# Editing an antibody against a DUF5659 domain-containing protein

The target, a DUF5659 domain-containing protein from the Patescibacteria group: MKNEIQAHEGFYGTSDLALAAVISLSSPILIVDKRNPRRAEFYFRQDADLDRLVDEYWKGQLKVEPQQYFNQLRIVKARLYGEE

The starting binder, an antibody Fv: VH: EVKLVESGGDLVKPGGSLKLSCAASGFIFSVSSMSWVRQTPDKRLEWVATIRSGDGTTYYPDSVKGRFTISRDNAKNTLYLQMSSLKSEDTAMYYCARRGYDSDKPASYWGQGTTVTVSS VL: DIELTQSPSSLTVTAGEKVTMSCKSSQSLYLKQLGIYLLTWYQQKPGQPPKLLIYWASNRASGVPDRFTGSGSGRDFTLTISSVQAEDLAVYYCQNRVSKPPTFGAGTKLELK

Numbering runs sequentially along each chain. Binder residues are marked HC (heavy chain) or LC (light chain), and unmarked residues belong to the target.

The site spans the target's N-terminal segment, the strands around Phe11, Ile31 and Glu41, and the loop and helix from Gln46 to Trp58. At the start, the heavy chain covers that helix, while the light chain meets the N-terminal segment and a hydrophobic patch of Phe11, Leu30 and Ile31.

Every structure here is a computer model, and every binding outcome is a prediction drawn from those models, not a measurement. Each design is made from, and compared with, the best one so far, called the parent.

## Design 1

How does a design with HC Tyr101→Ser and LC Val98→Ile fare against the target, compared with the parent?

Prediction: It fares worse, so the parent stays.

In CDR-H3, HC Tyr101 lies along Gln46, Asp47, Ala48 and Asp51 and hydrogen-bonds to Asp51. Serine only grazes Gln46 and Asp47, probably too small to replace the ring. In CDR-L3, LC Val98 contacts Asn3 and makes a backbone hydrogen bond to Gln6, whereas isoleucine just brushes Glu4 as the binder moves. Either loss could matter.

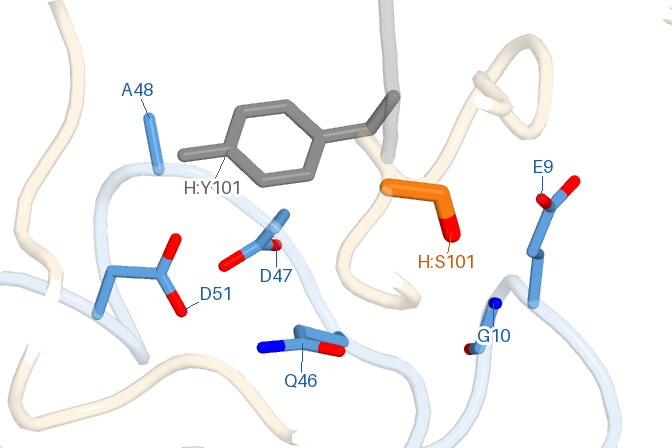
HC Tyr101→Ser near Gln46, Asp47, Ala48 and Asp51, with the old side chain gray, the new one orange and target residues blue. Each close-up shows one of several predicted models, with close polar atoms joined by dashes; a bond that most other predictions lack is treated as absent in the text.

## Design 2

What happens to binding when the binder carries HC Arg99→Ala and LC Lys100→Val?

Prediction: Binding probably improves, and this design becomes the parent.

HC Arg99 in CDR-H3 hardly meets His8 and Glu9, but alanine nestles against both, suggesting that a small residue lets the loop approach. LC Lys100 in CDR-L3 rests on Gln6, near the similarly charged Arg35. Neutral valine contacts Glu4 instead. The binder repositions, and the two edits' contributions cannot be separated.

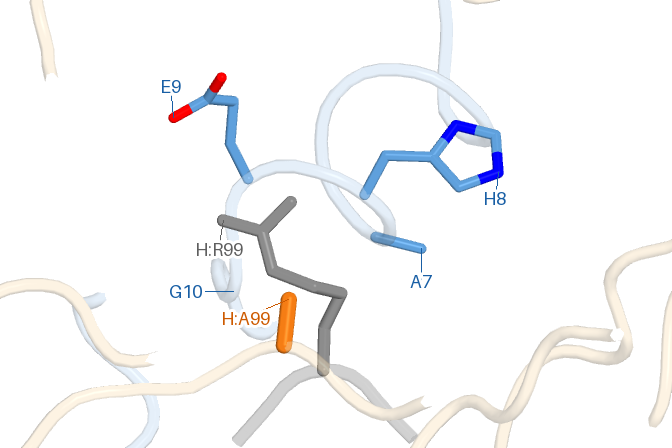
HC Arg99→Ala beside Ala7, His8, Glu9 and Gly10.

## Design 3

Should the design with HC Ser32→Asn and HC Gly54→Glu be considered a downgrade?

Prediction: No, it is essentially a lateral move, and the parent stays.

HC Ser32 in CDR-H1 has no lasting contact, while the longer asparagine hydrogen-bonds to Asp51. HC Gly54 in CDR-H2 only skims Trp58, while glutamate lies against Gln6 and Tyr12 and bonds to the Gly13 backbone. However, the binder moves, parting HC Ala99 from His8 and HC Tyr101 from Asp47. Gains and losses may cancel.

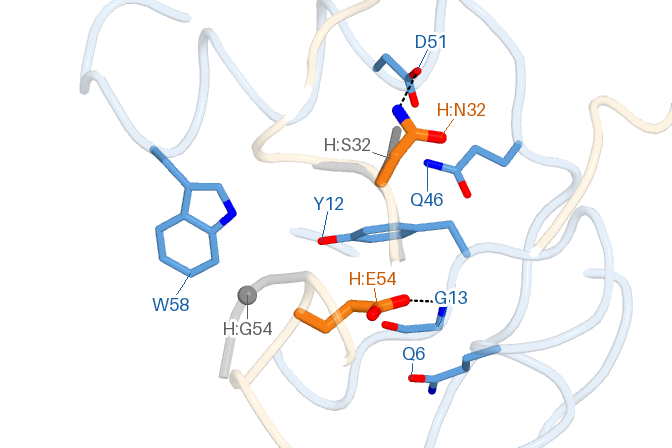
HC Gly54→Glu and HC Ser32→Asn with Gln6, Tyr12, Gly13 and Asp51.

## Design 4

After HC Arg52→Pro, HC Ser53→Tyr and LC Gln33→Met, does binding go down?

Prediction: Yes, it goes down, and the edits are dropped.

HC Arg52 in CDR-H2 forms a salt bridge with Glu41, despite sitting near positive Arg39. Proline offers only a contact with Ala7. Next door, tyrosine turns a faint touch on Tyr12 into a full contact and hydrogen-bonds to the Phe11 and Gly13 backbones. In CDR-L1, methionine rests on Ile31 just as glutamine does. The lost salt bridge and a changed binding position may outweigh the new bonds.

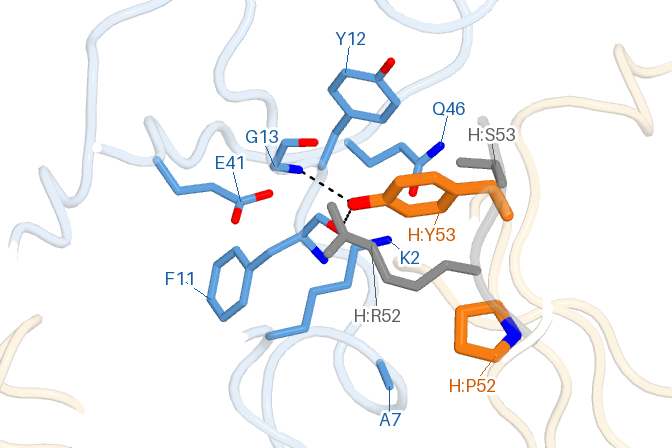
HC Arg52→Pro and HC Ser53→Tyr near Ala7, Phe11, Tyr12, Gly13 and Glu41.

## Design 5

Is binding preserved with HC Tyr101→Trp and LC Ser99→Asn?

Prediction: No, it is reduced, so the parent stays.

HC Tyr101 sits against Gln46 and Asp47, but tryptophan only glances off Glu9, Gly10 and Gln46. In CDR-L3, asparagine reaches Lys2 where serine has no regular partner, while the binder shifts and LC Val100 leaves Glu4. Both a smaller and a larger residue at HC 101 lose contact, which suggests that tyrosine's shape suits this spot, although neither is tested alone.

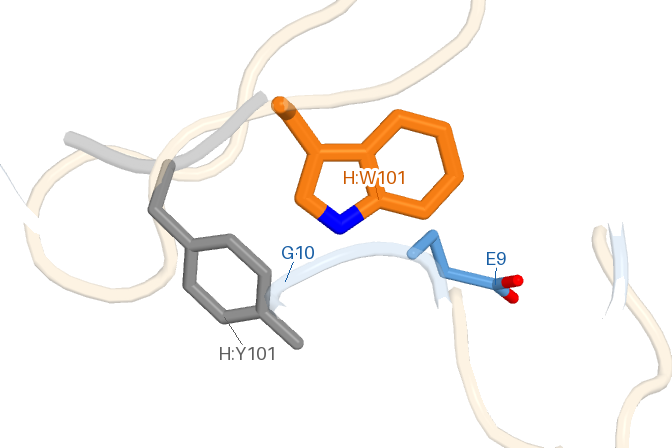
HC Tyr101→Trp near Glu9 and Gly10, with the old binder superimposed on the new pose.

## Design 6

Is the pairing of HC Ser35→Ala and LC Leu38→Thr an upgrade?

Prediction: No, it is a large downgrade, and both edits are dropped.

Neither HC Ser35 in CDR-H1 nor LC Leu38 in CDR-L1 consistently touches the target in the parent, and the edited complex cannot be modelled reliably. Contacts therefore do not explain the result. These residues may help support the binding loops.

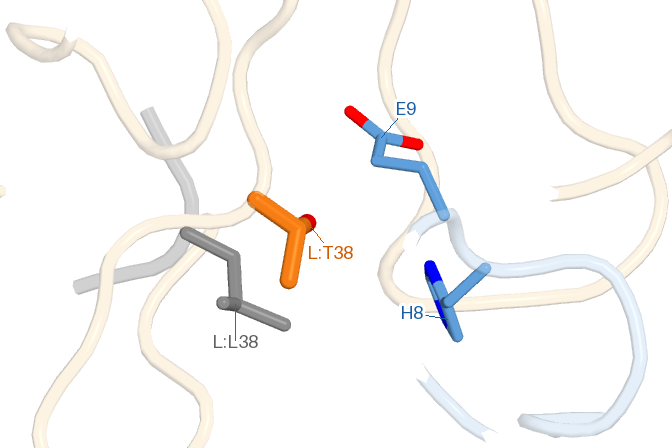
LC Leu38→Thr with His8 and Glu9.

## Design 7

How does a design with HC Ser30→Phe, LC Gln33→Phe and LC Arg97→Thr fare against the target?

Prediction: It fares far worse, so the parent stays.

In CDR-H1, phenylalanine covers Asp55 and Trp58 where serine only brushes Asp55, but neighbouring HC Val31 loses Asp55. LC Phe33 adds Leu30 to the existing Ile31 contact. In CDR-L3, threonine still touches Glu9 but cannot form the salt bridge that LC Arg97 makes with it. These changes do not clearly explain so large a drop, though they show that added aromatic contact is no guarantee of improvement.

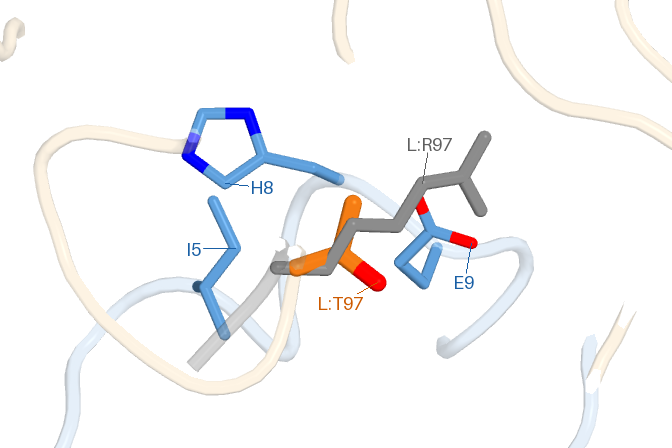
LC Arg97→Thr beside Ile5, His8 and Glu9.

## Design 8

What happens to binding with HC Gly54→Glu and LC Arg97→Ser?

Prediction: Binding probably stays level, and the parent is kept.

In place of glycine's faint contact with Trp58, HC Glu54 rests on Thr14 and hydrogen-bonds to Thr14 and Ser15, including the Ser15 backbone. Hydroxyls and backbone amides are natural partners for a carboxylate. LC Ser97 touches His8 and gives up the Glu9 salt bridge. That bridge is evidently not indispensable, perhaps because the glutamate compensates.

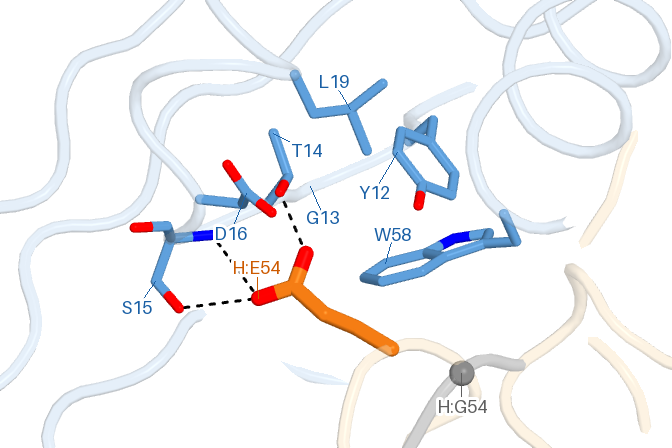
HC Gly54→Glu near Thr14, Ser15 and Trp58.

## Design 9

Should HC Ser103→Gly with LC Val100→Lys count as a downgrade?

Prediction: No, the design is about equal to the parent, which stays.

HC 103 in CDR-H3 only skims Asp47 as either residue. The restored LC Lys100 keeps valine's contact with Glu4 and adds a salt bridge to it. Exposed ion pairs often gain little, because water competes for both charges. The result also hints that HC Ala99 matters more than LC Val100 in design 2, although the glycine edit clouds the comparison.

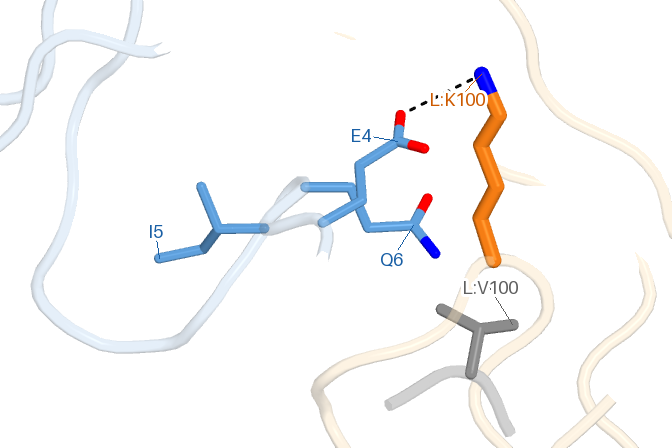
LC Val100→Lys beside Glu4, Ile5 and Gln6.

## Design 10

After HC Ala99→Leu and LC Arg97→Tyr, does binding go down?

Prediction: Yes, it falls sharply, and both edits are dropped.

In the parent, HC Ala99 fits against His8 and Glu9, and LC Arg97 pairs with Glu9. The edited binder has no dependable modelled position, so its contacts are unknown. Two bulky, uncharged side chains may crowd this stretch of the target.

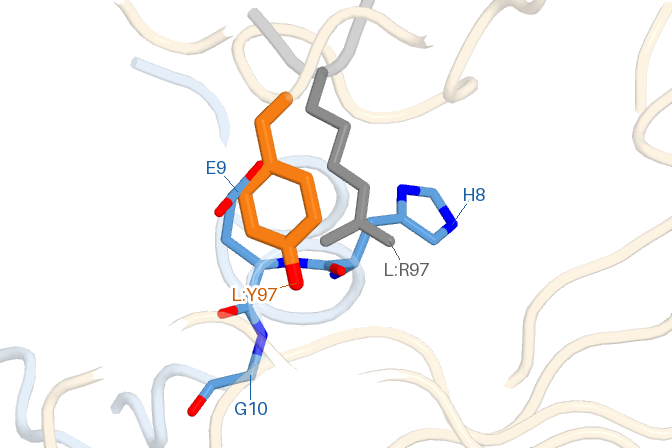
LC Arg97→Tyr near His8, Glu9 and Gly10, with the variant superimposed on the parent's pose.

## Design 11

Is binding preserved with HC Gly100→Leu and HC Asp104→Ser?

Prediction: No, it is reduced, so the parent stays.

Both positions are in CDR-H3, where HC Gly100 lightly touches Gly10 and Gln46, and HC Asp104 lightly touches Arg45. Neither replacement keeps a regular contact, and the binder shifts, separating LC Val100 from Glu4. Leucine may be too large here, and its side chain cannot hydrogen-bond to the polar Gln46 loop.

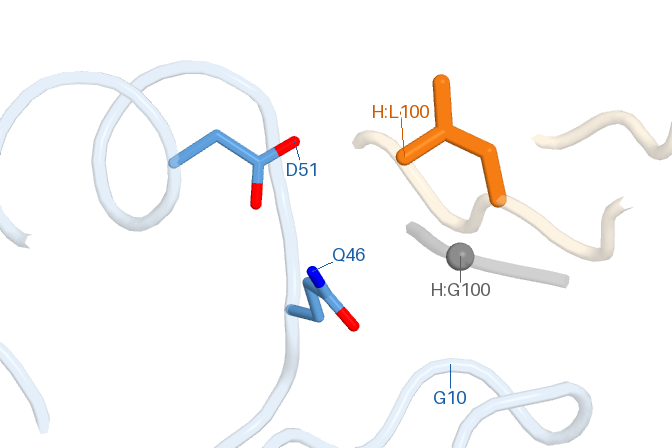
HC Gly100→Leu with Gly10, Gln46 and Asp51.

## Design 12

Is the pairing of HC Ser35→Pro and LC Arg97→Glu an upgrade?

Prediction: No, it is a downgrade, and the parent stays.

LC Glu97 lies against His8 and Glu9, replacing a salt bridge with two neighbouring negative charges. Repulsion is a plausible cause. HC 35 has no lasting target contact before or after, but proline could also disturb the backbone there.

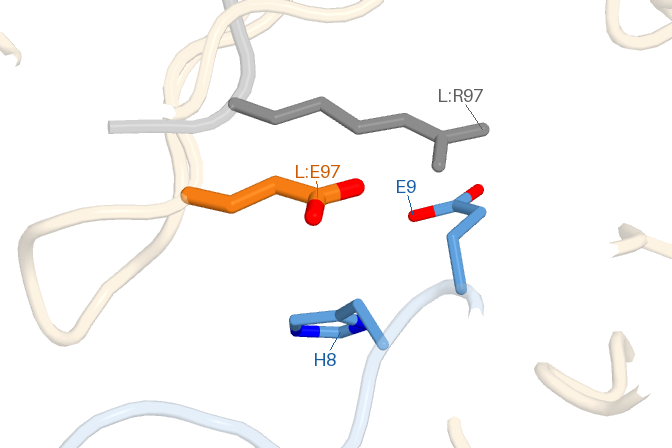
LC Arg97→Glu beside His8 and Glu9.

## Design 13

How does a design with HC Gly100→Thr and HC Pro106→Leu fare against the target?

Prediction: It fares better and becomes the parent.

HC Thr100 turns glycine's light touch into a hydrogen bond with the Gln46 backbone. Unlike leucine in design 11, threonine is compact and carries a hydroxyl, which may explain its fit. Further along CDR-H3, HC Leu106 just reaches Gly10, where proline has no stable contact. HC Ser35 now bonds to Glu9 and HC Asp104 forms a salt bridge with Arg45, so the benefit may partly reflect a rearranged loop.

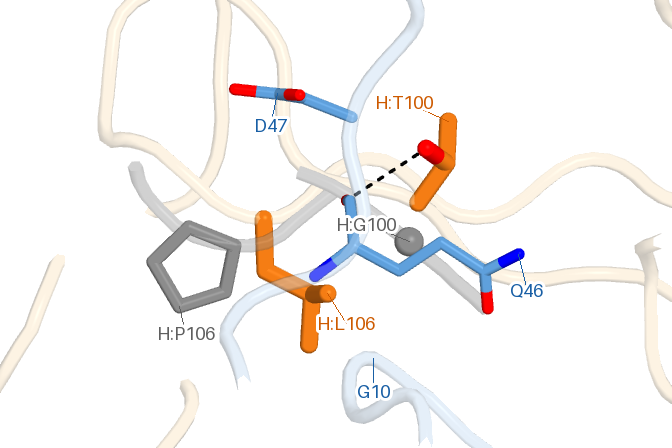
HC Gly100→Thr and HC Pro106→Leu near Gly10, Gln46 and Asp47.

## Design 14

What happens to binding with HC Ser32→Asn, HC Gly54→Glu and HC Asp104→Asn?

Prediction: Binding probably improves, and this design becomes the parent.

HC Asn32 hydrogen-bonds to Asp51, which serine only grazes. HC Glu54 trades glycine's faint Trp58 contact for bonds to Thr14 and the Thr14 and Ser15 backbones, despite nearby Glu41. HC Asn104 gives up the Arg45 salt bridge. Around Glu9, HC Tyr101, LC Leu38 and LC Trp56 gain contacts while HC Ser35 and HC Ala99 lose theirs.

The first two edits bring no predicted gain in design 3, so their value may depend on the altered CDR-H3, including HC Asn104.

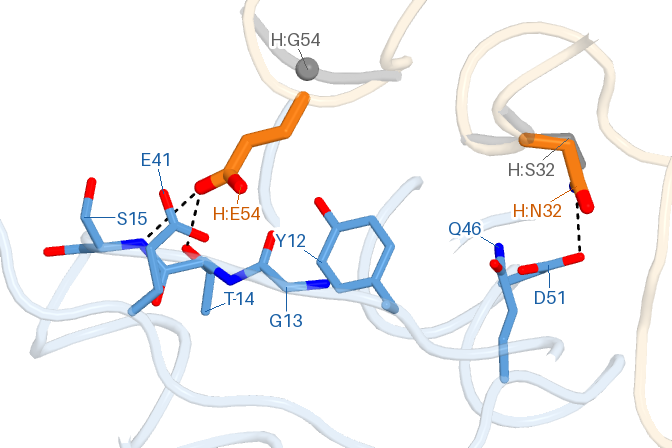
HC Gly54→Glu and HC Ser32→Asn with Thr14, Ser15, Glu41 and Asp51.

## Design 15

Should HC Ser30→Ile with HC Val31→Pro be considered a downgrade?

Prediction: Yes, it is a downgrade, and the parent stays.

Isoleucine loses serine's slight contact with Asp55 and Trp58. Proline keeps valine's backbone bond to Gln46 and its contacts with Asp51 and Val54, but misses Trp58. HC Tyr101, LC Leu38 and LC Trp56 also lose their new Glu9 contacts, suggesting that changes in CDR-H1 spread across the interface.

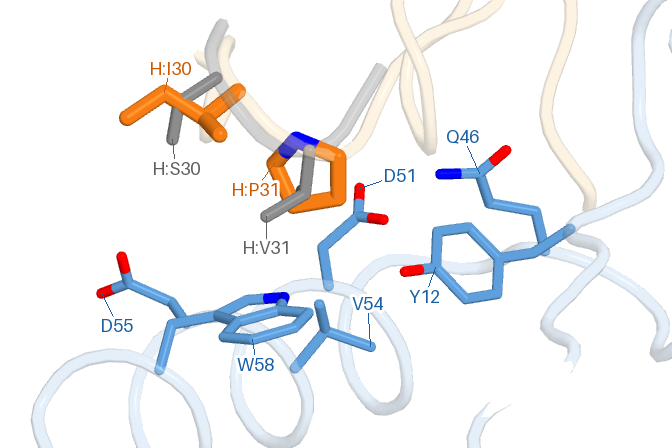
HC Val31→Pro and HC Ser30→Ile near Gln46, Asp51, Val54, Asp55 and Trp58.

## Design 16

After HC Ser35→Ala, HC Arg52→Lys and HC Glu54→Gly, does binding go down?

Prediction: Yes, it drops steeply, and the edits are discarded.

HC Arg52 touches Asn3, bonds to the Gly13 backbone and pairs with Glu41. Lysine keeps the charge but contacts only Ala7, suggesting that arginine's broad guanidinium group matters. Glycine removes the bonds to Thr14 and Ser15, and alanine loses serine's faint touch on His8. HC Tyr101 also loses Glu9, Phe11 and Arg45. No single edit can be blamed.

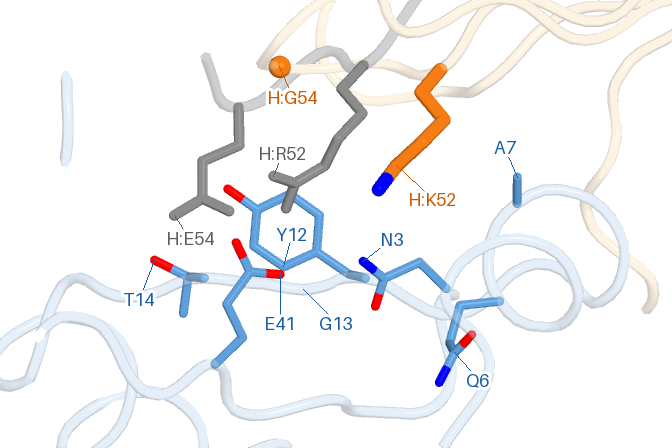
HC Arg52→Lys and HC Glu54→Gly near Ala7, Gly13, Thr14 and Glu41.

## What the target wants

Design 14 is the best overall, predicted to bind far better than the start, with a confidently modelled interface. It carries HC Ser32→Asn, HC Gly54→Glu, HC Arg99→Ala, HC Gly100→Thr, HC Asp104→Asn, HC Pro106→Leu and LC Lys100→Val.

Its sequence is: VH: EVKLVESGGDLVKPGGSLKLSCAASGFIFSVNSMSWVRQTPDKRLEWVATIRSEDGTTYYPDSVKGRFTISRDNAKNTLYLQMSSLKSEDTAMYYCARATYDSNKLASYWGQGTTVTVSS VL: DIELTQSPSSLTVTAGEKVTMSCKSSQSLYLKQLGIYLLTWYQQKPGQPPKLLIYWASNRASGVPDRFTGSGSGRDFTLTISSVQAEDLAVYYCQNRVSVPPTFGAGTKLELK

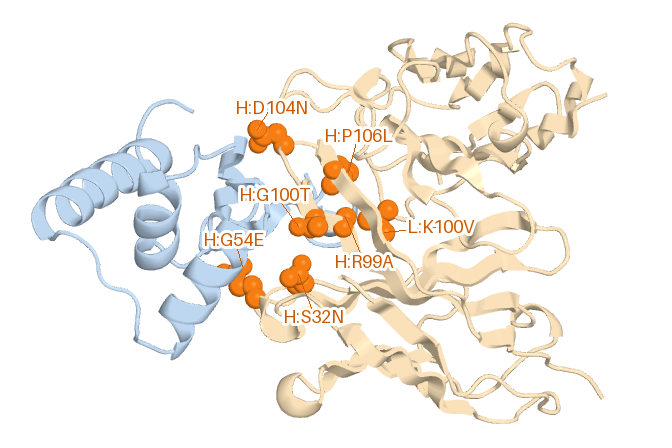
The final complex, with the target pale blue, the binder pale orange and side chains that differ from the start as orange spheres.

Since edits always come in groups, the preferences at individual positions are inferences. Along the target's loop and helix, the predictions favor HC Thr100 and HC Tyr101 at Gln46, with HC Asn32 and HC Arg98 as polar partners for Asp51. HC Ile28 and HC Val31 supply compact hydrophobic cover for the helix.

In CDR-H2, they favor HC Arg52 facing Glu41 and Gly13, HC Glu54 accepting hydrogen bonds from Thr14 and Ser15, and HC Asp55 paired with Arg39. Around His8 and Glu9, they favor a small residue at HC 99 and a positive LC Arg97, supported by LC Leu38 and LC Trp56. LC Leu34 covers the hydrophobic Phe11, Leu30 and Ile31 patch, while LC 100 appears to accept valine or lysine.

The predictions disfavor designs that put leucine at HC 99 or HC 100, a negative charge at LC 97 or proline at HC 31, and those that replace HC Ser35, HC Arg52 or HC Tyr101. Overall, they favor well-placed hydrogen bonds, several to the target's backbone, over added bulk.